# Editing a helical minibinder against KdsC

The starting design was a 74-residue minibinder that laid two helices against a helix and adjoining loop of its target, the bacterial enzyme 3-deoxy-D-manno-octulosonate 8-phosphate phosphatase (KdsC).

Target sequence: MDYNINSIKMIISDIDGVWTDGCVYIGNENYEMKKFNVNDGAGVALLRVSGIMLALISGRKSVATELRAAELKIEDVYNGTLNKIIPYEELKLKYNLKDSEIAYVGDDLIDIPVMEKVAVPIATQNAVDLCKKASVHTTSKSGGDGAFREAVEWILTEQGRLEQVILELKNKVLDLK

Starting design: SEEHREKLERLIELLREQKEAVVRYARKLREAIESGASEIEINEAAEVYEASIRQVERLKRLIVIALKRVAASQ

The predicted pose of the binder on its target:
């Protein structure tokens, strides 16, 4: 698929196996916990500075995902989705986006229908082979180990913008002191 | 506009596909009940069926939004 990395306006990301290592801790009374990597929060900050939008689409319904997204102030979160195409088309309608303007980060079979539609499908290192074959880039880091941040940095690098965006983020942090 | 009509048509086709999925999930739930599957298996099939119904309802709302955009662009 031909694509223009400079046309990307939104990154859509899976959670389990991308922001996490795919494990969940399950306790009594349907209590569950997930482990998130703080490095992916820096990935969100880079996107916010760059002006690239972020949405999350997760197949597993999880309070932990809602809490992490709220902590990072992510507006577009689709939690517990059977068919990821539905929120994908909703996001395209909401923001008037084309397939050519979207990147997707995924790791498993549920991600493949969206990965086949977006211009820039990205697989994590731990992704199933079918996702890697559907992707234009596979991260070197595994889910839960900074794969999402790496995907963000890769996009910005391919746009020639990474160093500028990092500098802008650093300046905003210094102004907050 | 042509872009708005294309998005509308894609959503309509997705609705048709999702309605077919609801029928398949309803059949799987019925088969689980009739075969005497475990309570866990029946509950899981029921949750999938109910989620598929919610997805149809969401698509219907999105189609209304898309229709309004086509009308506004003409």

On the binder's first helix, Arg10 formed a salt bridge with target Glu89, and Leu14 rested against target Ile85 and Glu89. Its second helix ran across target Leu82, Ile86, Glu90 and Leu93. All structures and binding effects described here, however plausible, were computed rather than measured.

Each variant was built from, and compared with, the best design so far, called the template.

## Arg10Tyr

In this model, Arg10Tyr appeared to leave the binder better at binding the target. Arginine had paired with target Glu89 but lay near the positive Lys92 and Lys117. Tyrosine still leaned on Glu89, while binder Lys7 took over the salt bridge. Reduced repulsion may explain the gain, although Lys7 itself now approached target Lys92. This variant became the template.

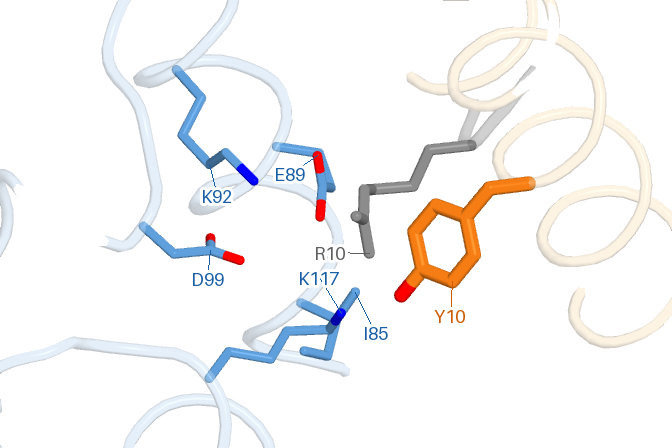
Arg10Tyr, with the old side chain gray, the new one orange, and target residues, including Glu89, Lys92 and Lys117, blue. These views use one predicted model apiece and draw its polar contacts as dashes; a bond that most other predictions lack is treated as absent in the text.

## Ala51Lys

In the prediction, Ala51Lys rendered the binder no more or less sticky toward the target. At this second-helix position, both side chains met target Leu82, and the longer lysine found no additional partner. Alanine stayed.

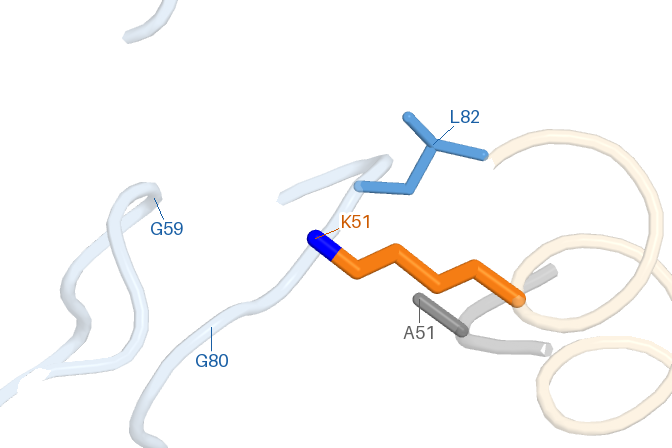
Ala51Lys beside target Gly59, Gly80 and Leu82.

## Ala51Thr

The expected effect of Ala51Thr was that binding got neither stronger nor weaker. Threonine likewise touched target Leu82, but its hydroxyl made no hydrogen bond across the interface, and binder Gln55 lost its packing against target Asn83. The template was unchanged.

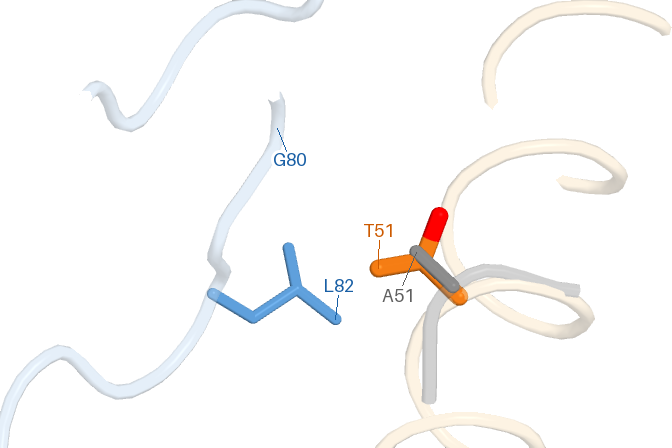
Ala51Thr beside target Gly80 and Leu82.

## Arg58Tyr

As modelled, Arg58Tyr left the binder far worse at binding. From the second helix, arginine had touched target Tyr78 and Ile86 and paired with Glu90. The variant could not be placed reliably, so a poor fit of the rigid ring is only a guess. Arginine was retained.

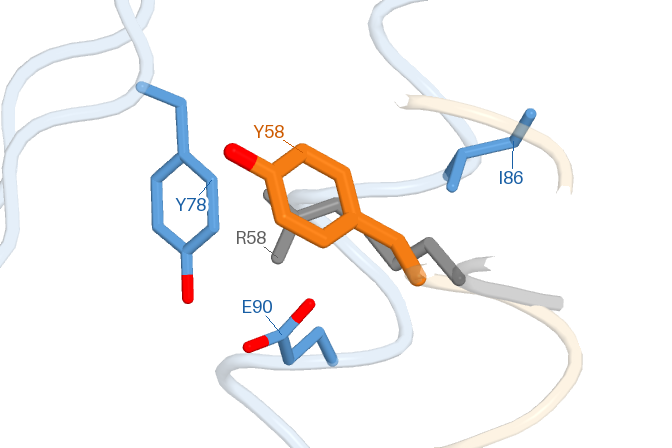
Arg58Tyr with target Tyr78, Ile86 and Glu90.

## Tyr25Phe + Ala51Gln

Tyr25Phe + Ala51Gln left predicted stickiness about the same. These positions, one on each helix, contacted target Leu82 before and after, although binder Gln55 lost its hydrogen bonds to the target backbone. Neither edit was kept.

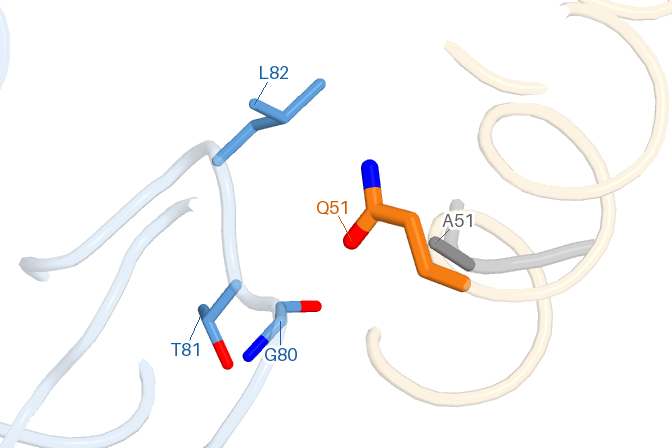
Ala51Gln near target Gly80, Thr81 and Leu82.

## Tyr10Asp + Gln55Leu

The computed effect of Tyr10Asp + Gln55Leu was much weaker binding. Tyrosine had rested on target Glu89, and glutamine had hydrogen-bonded to the backbone of target Leu82 and Asn83. No dependable arrangement emerged for the variant, which was dropped. Aspartate might repel Glu89, and leucine cannot make those bonds, but the two effects were not separated.

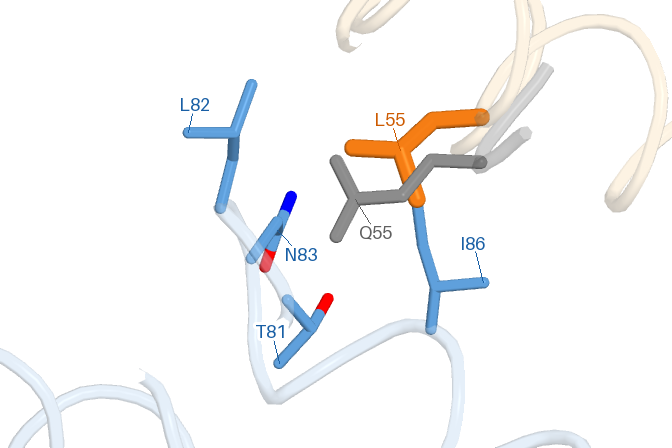
Gln55Leu among target Leu82, Asn83 and Ile86.

## Tyr10Gly

In this model, Tyr10Gly appeared to leave the binder worse at binding. Tyrosine's contact with target Glu89 disappeared, and glycine made no lasting contact of its own. Lost packing and a more flexible helix could both contribute. Tyrosine stayed.

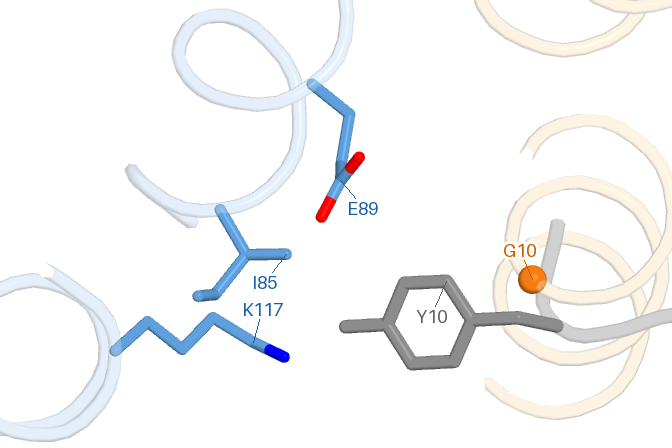
Tyr10Gly facing target Ile85, Glu89 and Lys117.

## Leu14Glu

By prediction, Leu14Glu rendered the binder far less sticky. Leucine had covered target Ile85, whereas the variant had no trustworthy placement. Burying a charge against that hydrophobic side chain would probably be costly. The edit was discarded.

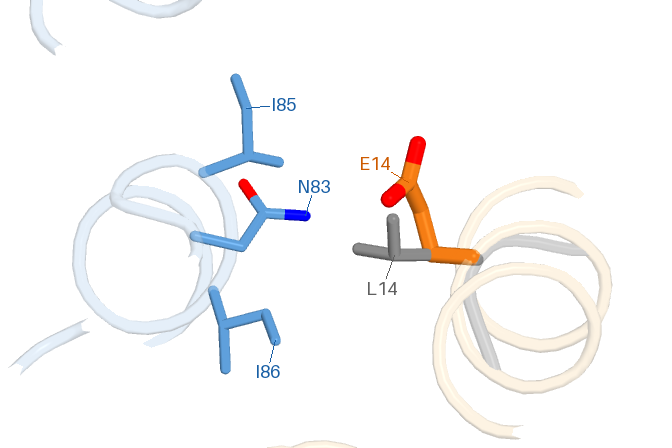
Leu14Glu, laid onto the template's pose, near target Asn83, Ile85 and Ile86.

## Arg69Glu

The expected effect of Arg69Glu was that binding got weaker. Near the end of the second helix, arginine had lain against target Leu93 and hydrogen-bonded to its backbone. Glutamate only grazed that residue, presumably because it is shorter and cannot donate such a bond. Arginine remained.

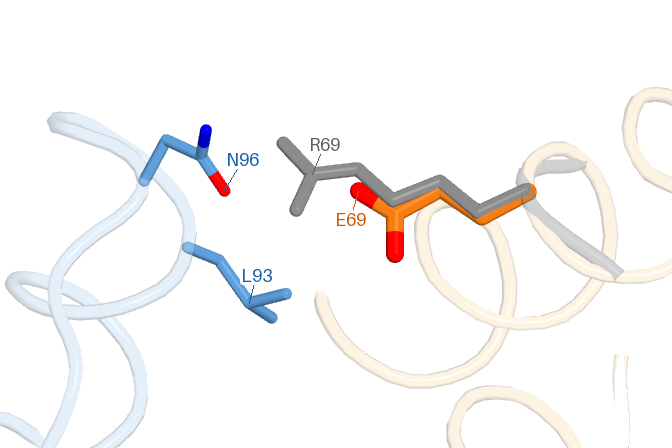
Arg69Glu beside target Leu93 and Asn96.

## Arg58Ser + Leu62Gln

As modelled, Arg58Ser + Leu62Gln left the binder much worse at binding. The pair removed both the arginine that bridged to target Glu90 and a leucine seated against target Glu89, Glu90 and Leu93. The resulting binding mode was uncertain, and either loss could have mattered. The template stood.

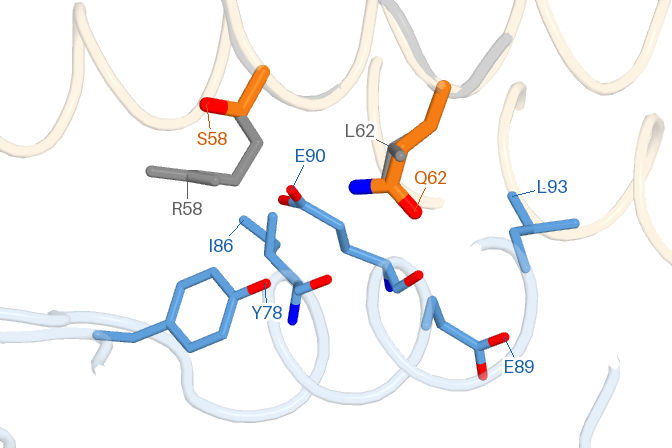
Arg58Ser + Leu62Gln, laid onto the template's pose, with target Tyr78, Glu90 and Leu93.

## Leu14Ser

In the calculation, Leu14Ser made the binder far less sticky. With leucine no longer there to meet target Ile85, no convincing complex was found. Serine is uncharged, so lost hydrophobic packing offers an explanation common to this edit and Leu14Glu. Leucine was kept.

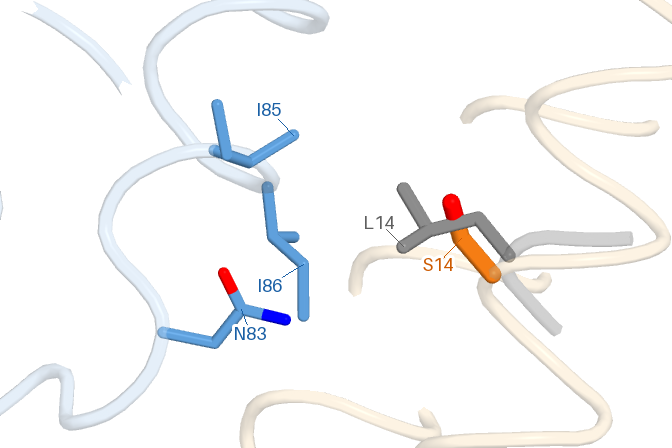
Leu14Ser near target Asn83, Ile85 and Ile86.

## Val48Asn + Arg58Glu

The predicted effect of Val48Asn + Arg58Glu was stronger binding. On the second helix, asparagine touched target Leu82 as valine had. Glutamate gave up arginine's salt bridge to target Glu90 and merely brushed Ile86, while binder Gln55 lost its hold on target Leu82. These contacts do not explain the gain, and neither edit can be credited alone. Both entered the template.

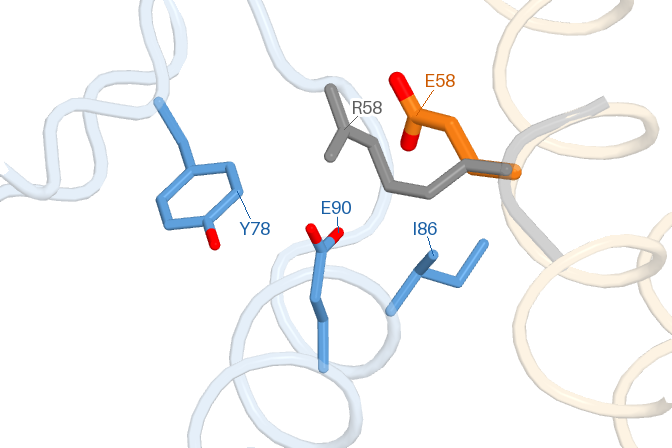
Arg58Glu with target Tyr78, Ile86 and Glu90.

## Ala51Val

In this model, Ala51Val appeared to leave the binder better at binding. Valine maintained the contact with target Leu82, and binder Gln55 regained its hydrogen bond to that residue's backbone. A compact, nonpolar branch may suit this spot better than lysine, threonine or glutamine, though those were tried on an earlier template. Valine was carried forward.

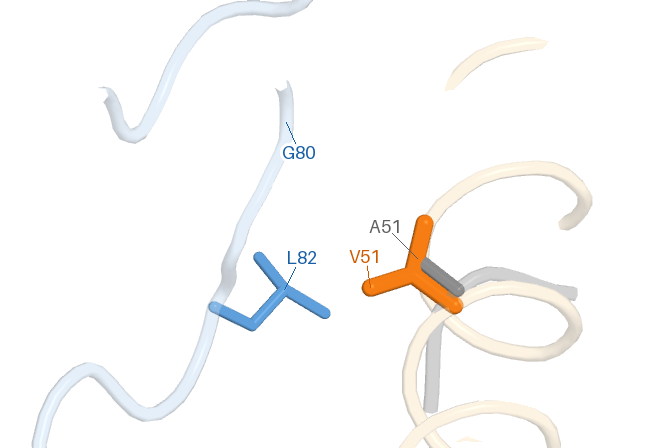
Ala51Val beside target Gly80 and Leu82.

## Glu58Leu + Ala66Phe

By prediction, Glu58Leu + Ala66Phe rendered the binder much less sticky. Leucine reached target Ile86 and Glu90 more fully than glutamate had, and phenylalanine skimmed target Leu93, where alanine had made no steady contact. However, binder Gln18 and Gln55 lost hydrogen bonds to target Asn83 and Leu82, respectively. Those losses may have outweighed the added packing, but cannot be assigned to either edit. Both were dropped.

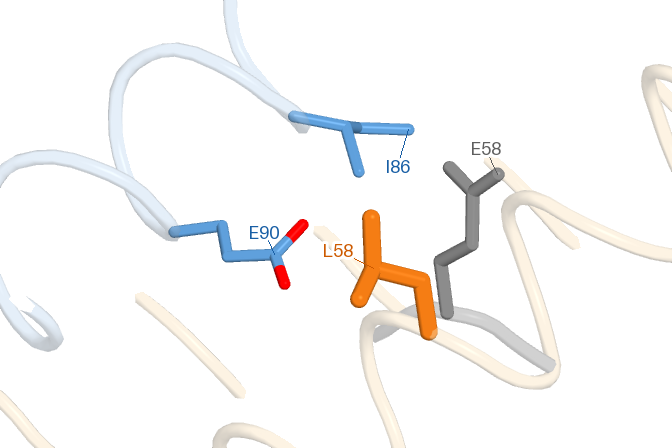
Glu58Leu with target Ile86 and Glu90.

## Asn48Tyr + Val51Tyr

The computed effect of Asn48Tyr + Val51Tyr was far weaker binding. Both original residues had rested on target Leu82, and the variant's position was unresolved. Two large rings perhaps crowded the target loop, though one might have sufficed. Neither was adopted.

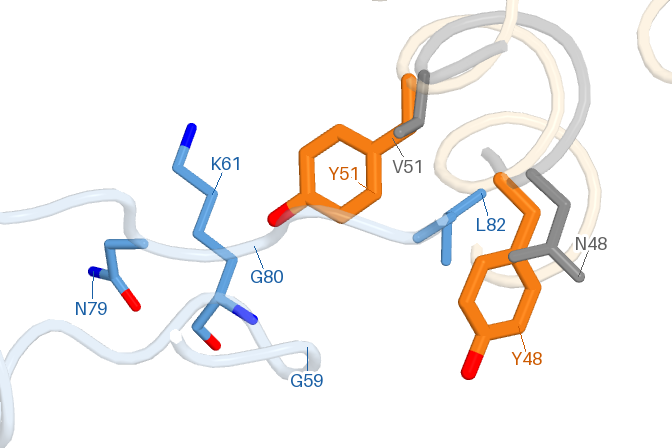
Asn48Tyr + Val51Tyr near target Lys61, Asn79, Gly80 and Leu82.

## Lys7Gln

As modelled, Lys7Gln left the binder no better or worse at binding. This first-helix lysine had paired with target Glu89 while sitting near the like-charged Lys92; glutamine touched target Leu93 instead. Losing an attraction and a repulsion together may have balanced out. Lysine stayed.

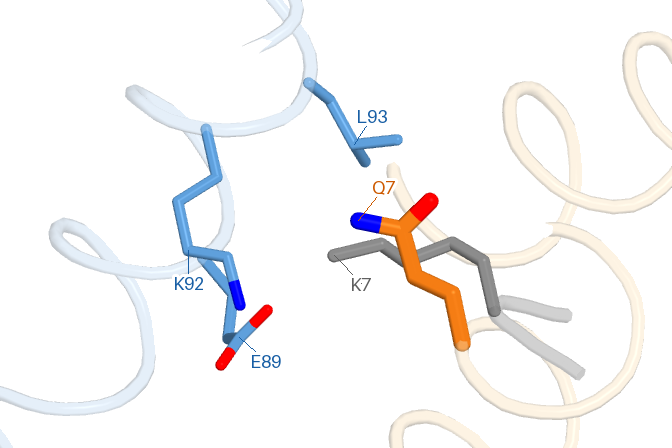
Lys7Gln facing target Glu89, Lys92 and Leu93.

## Glu58Gly

In the calculation, Glu58Gly rendered the binder far less sticky. Glutamate's faint contact with target Ile86 vanished, as did the packing of binder Arg69 against target Leu93. Such modest changes hardly explain the drop, so glycine may have destabilized the second helix. Glutamate was retained.

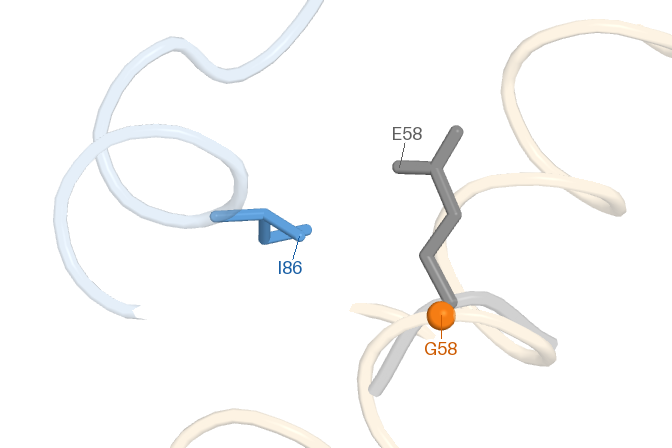
Glu58Gly beside target Ile86.

## Leu62Arg

The expected effect of Leu62Arg was that binding got much weaker. Leucine had nestled against target Glu89, Glu90 and Leu93, while the variant gave no reliable complex. Despite the nearby acids, this site seemed to favor nonpolar packing against their carbon stems and Leu93. The edit was not kept.

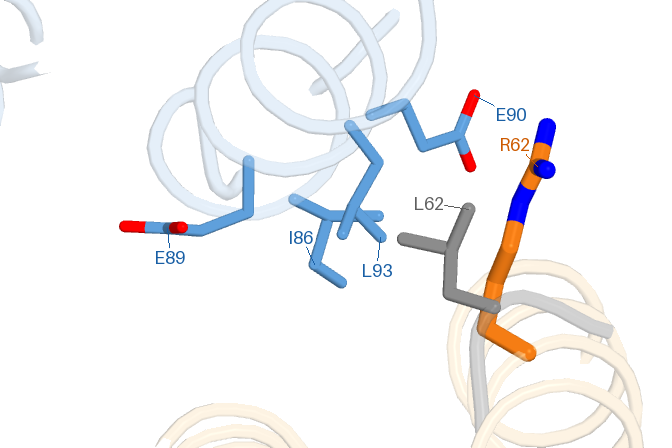
Leu62Arg among target Ile86, Glu89, Glu90 and Leu93.

## Arg10Tyr + Val48Asn + Ala51Val + Arg58Glu

The best design overall combined these four edits and was predicted to bind far better than the start, with a confidently modelled interface.

Final design: SEEHREKLEYLIELLREQKEAVVRYARKLREAIESGASEIEINEAAENYEVSIRQVEELKRLIVIALKRVAASQ

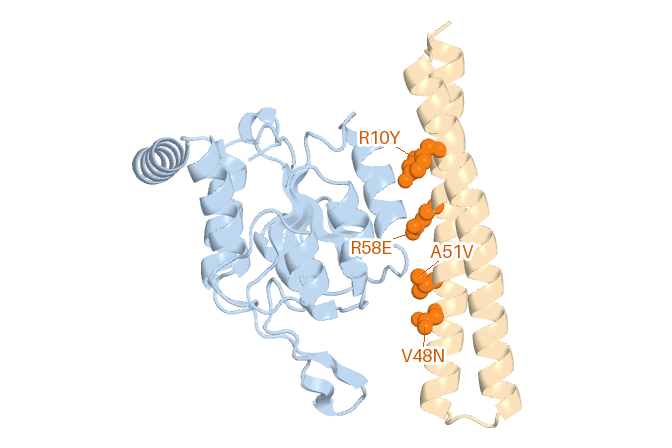
The final complex, with the target pale blue, the binder pale orange, and side chains that differ from the start as orange spheres.

Against KdsC, the predictions favor a hydrophobic core bordered by hydrogen bonds. Binder leucines at positions 14, 59 and 62 covered target Ile85, Ile86 and Leu93, although position 59 was never varied. Around them, binder Gln18, Arg54 and Gln55 hydrogen-bonded to the target loop, and Arg69 to the backbone of target Leu93.

Elsewhere on the binder, the predictions favor tyrosine at position 10, between target Glu89 and Lys117, and compact valine at 51, against target Leu82. Asn48 and Glu58 are supported as a pair. They disfavor polar or charged replacements for Leu14 and Leu62, glycine at 10 or 58, tyrosine at 58, glutamate at 69, and bulky rings placed together at 48 and 51.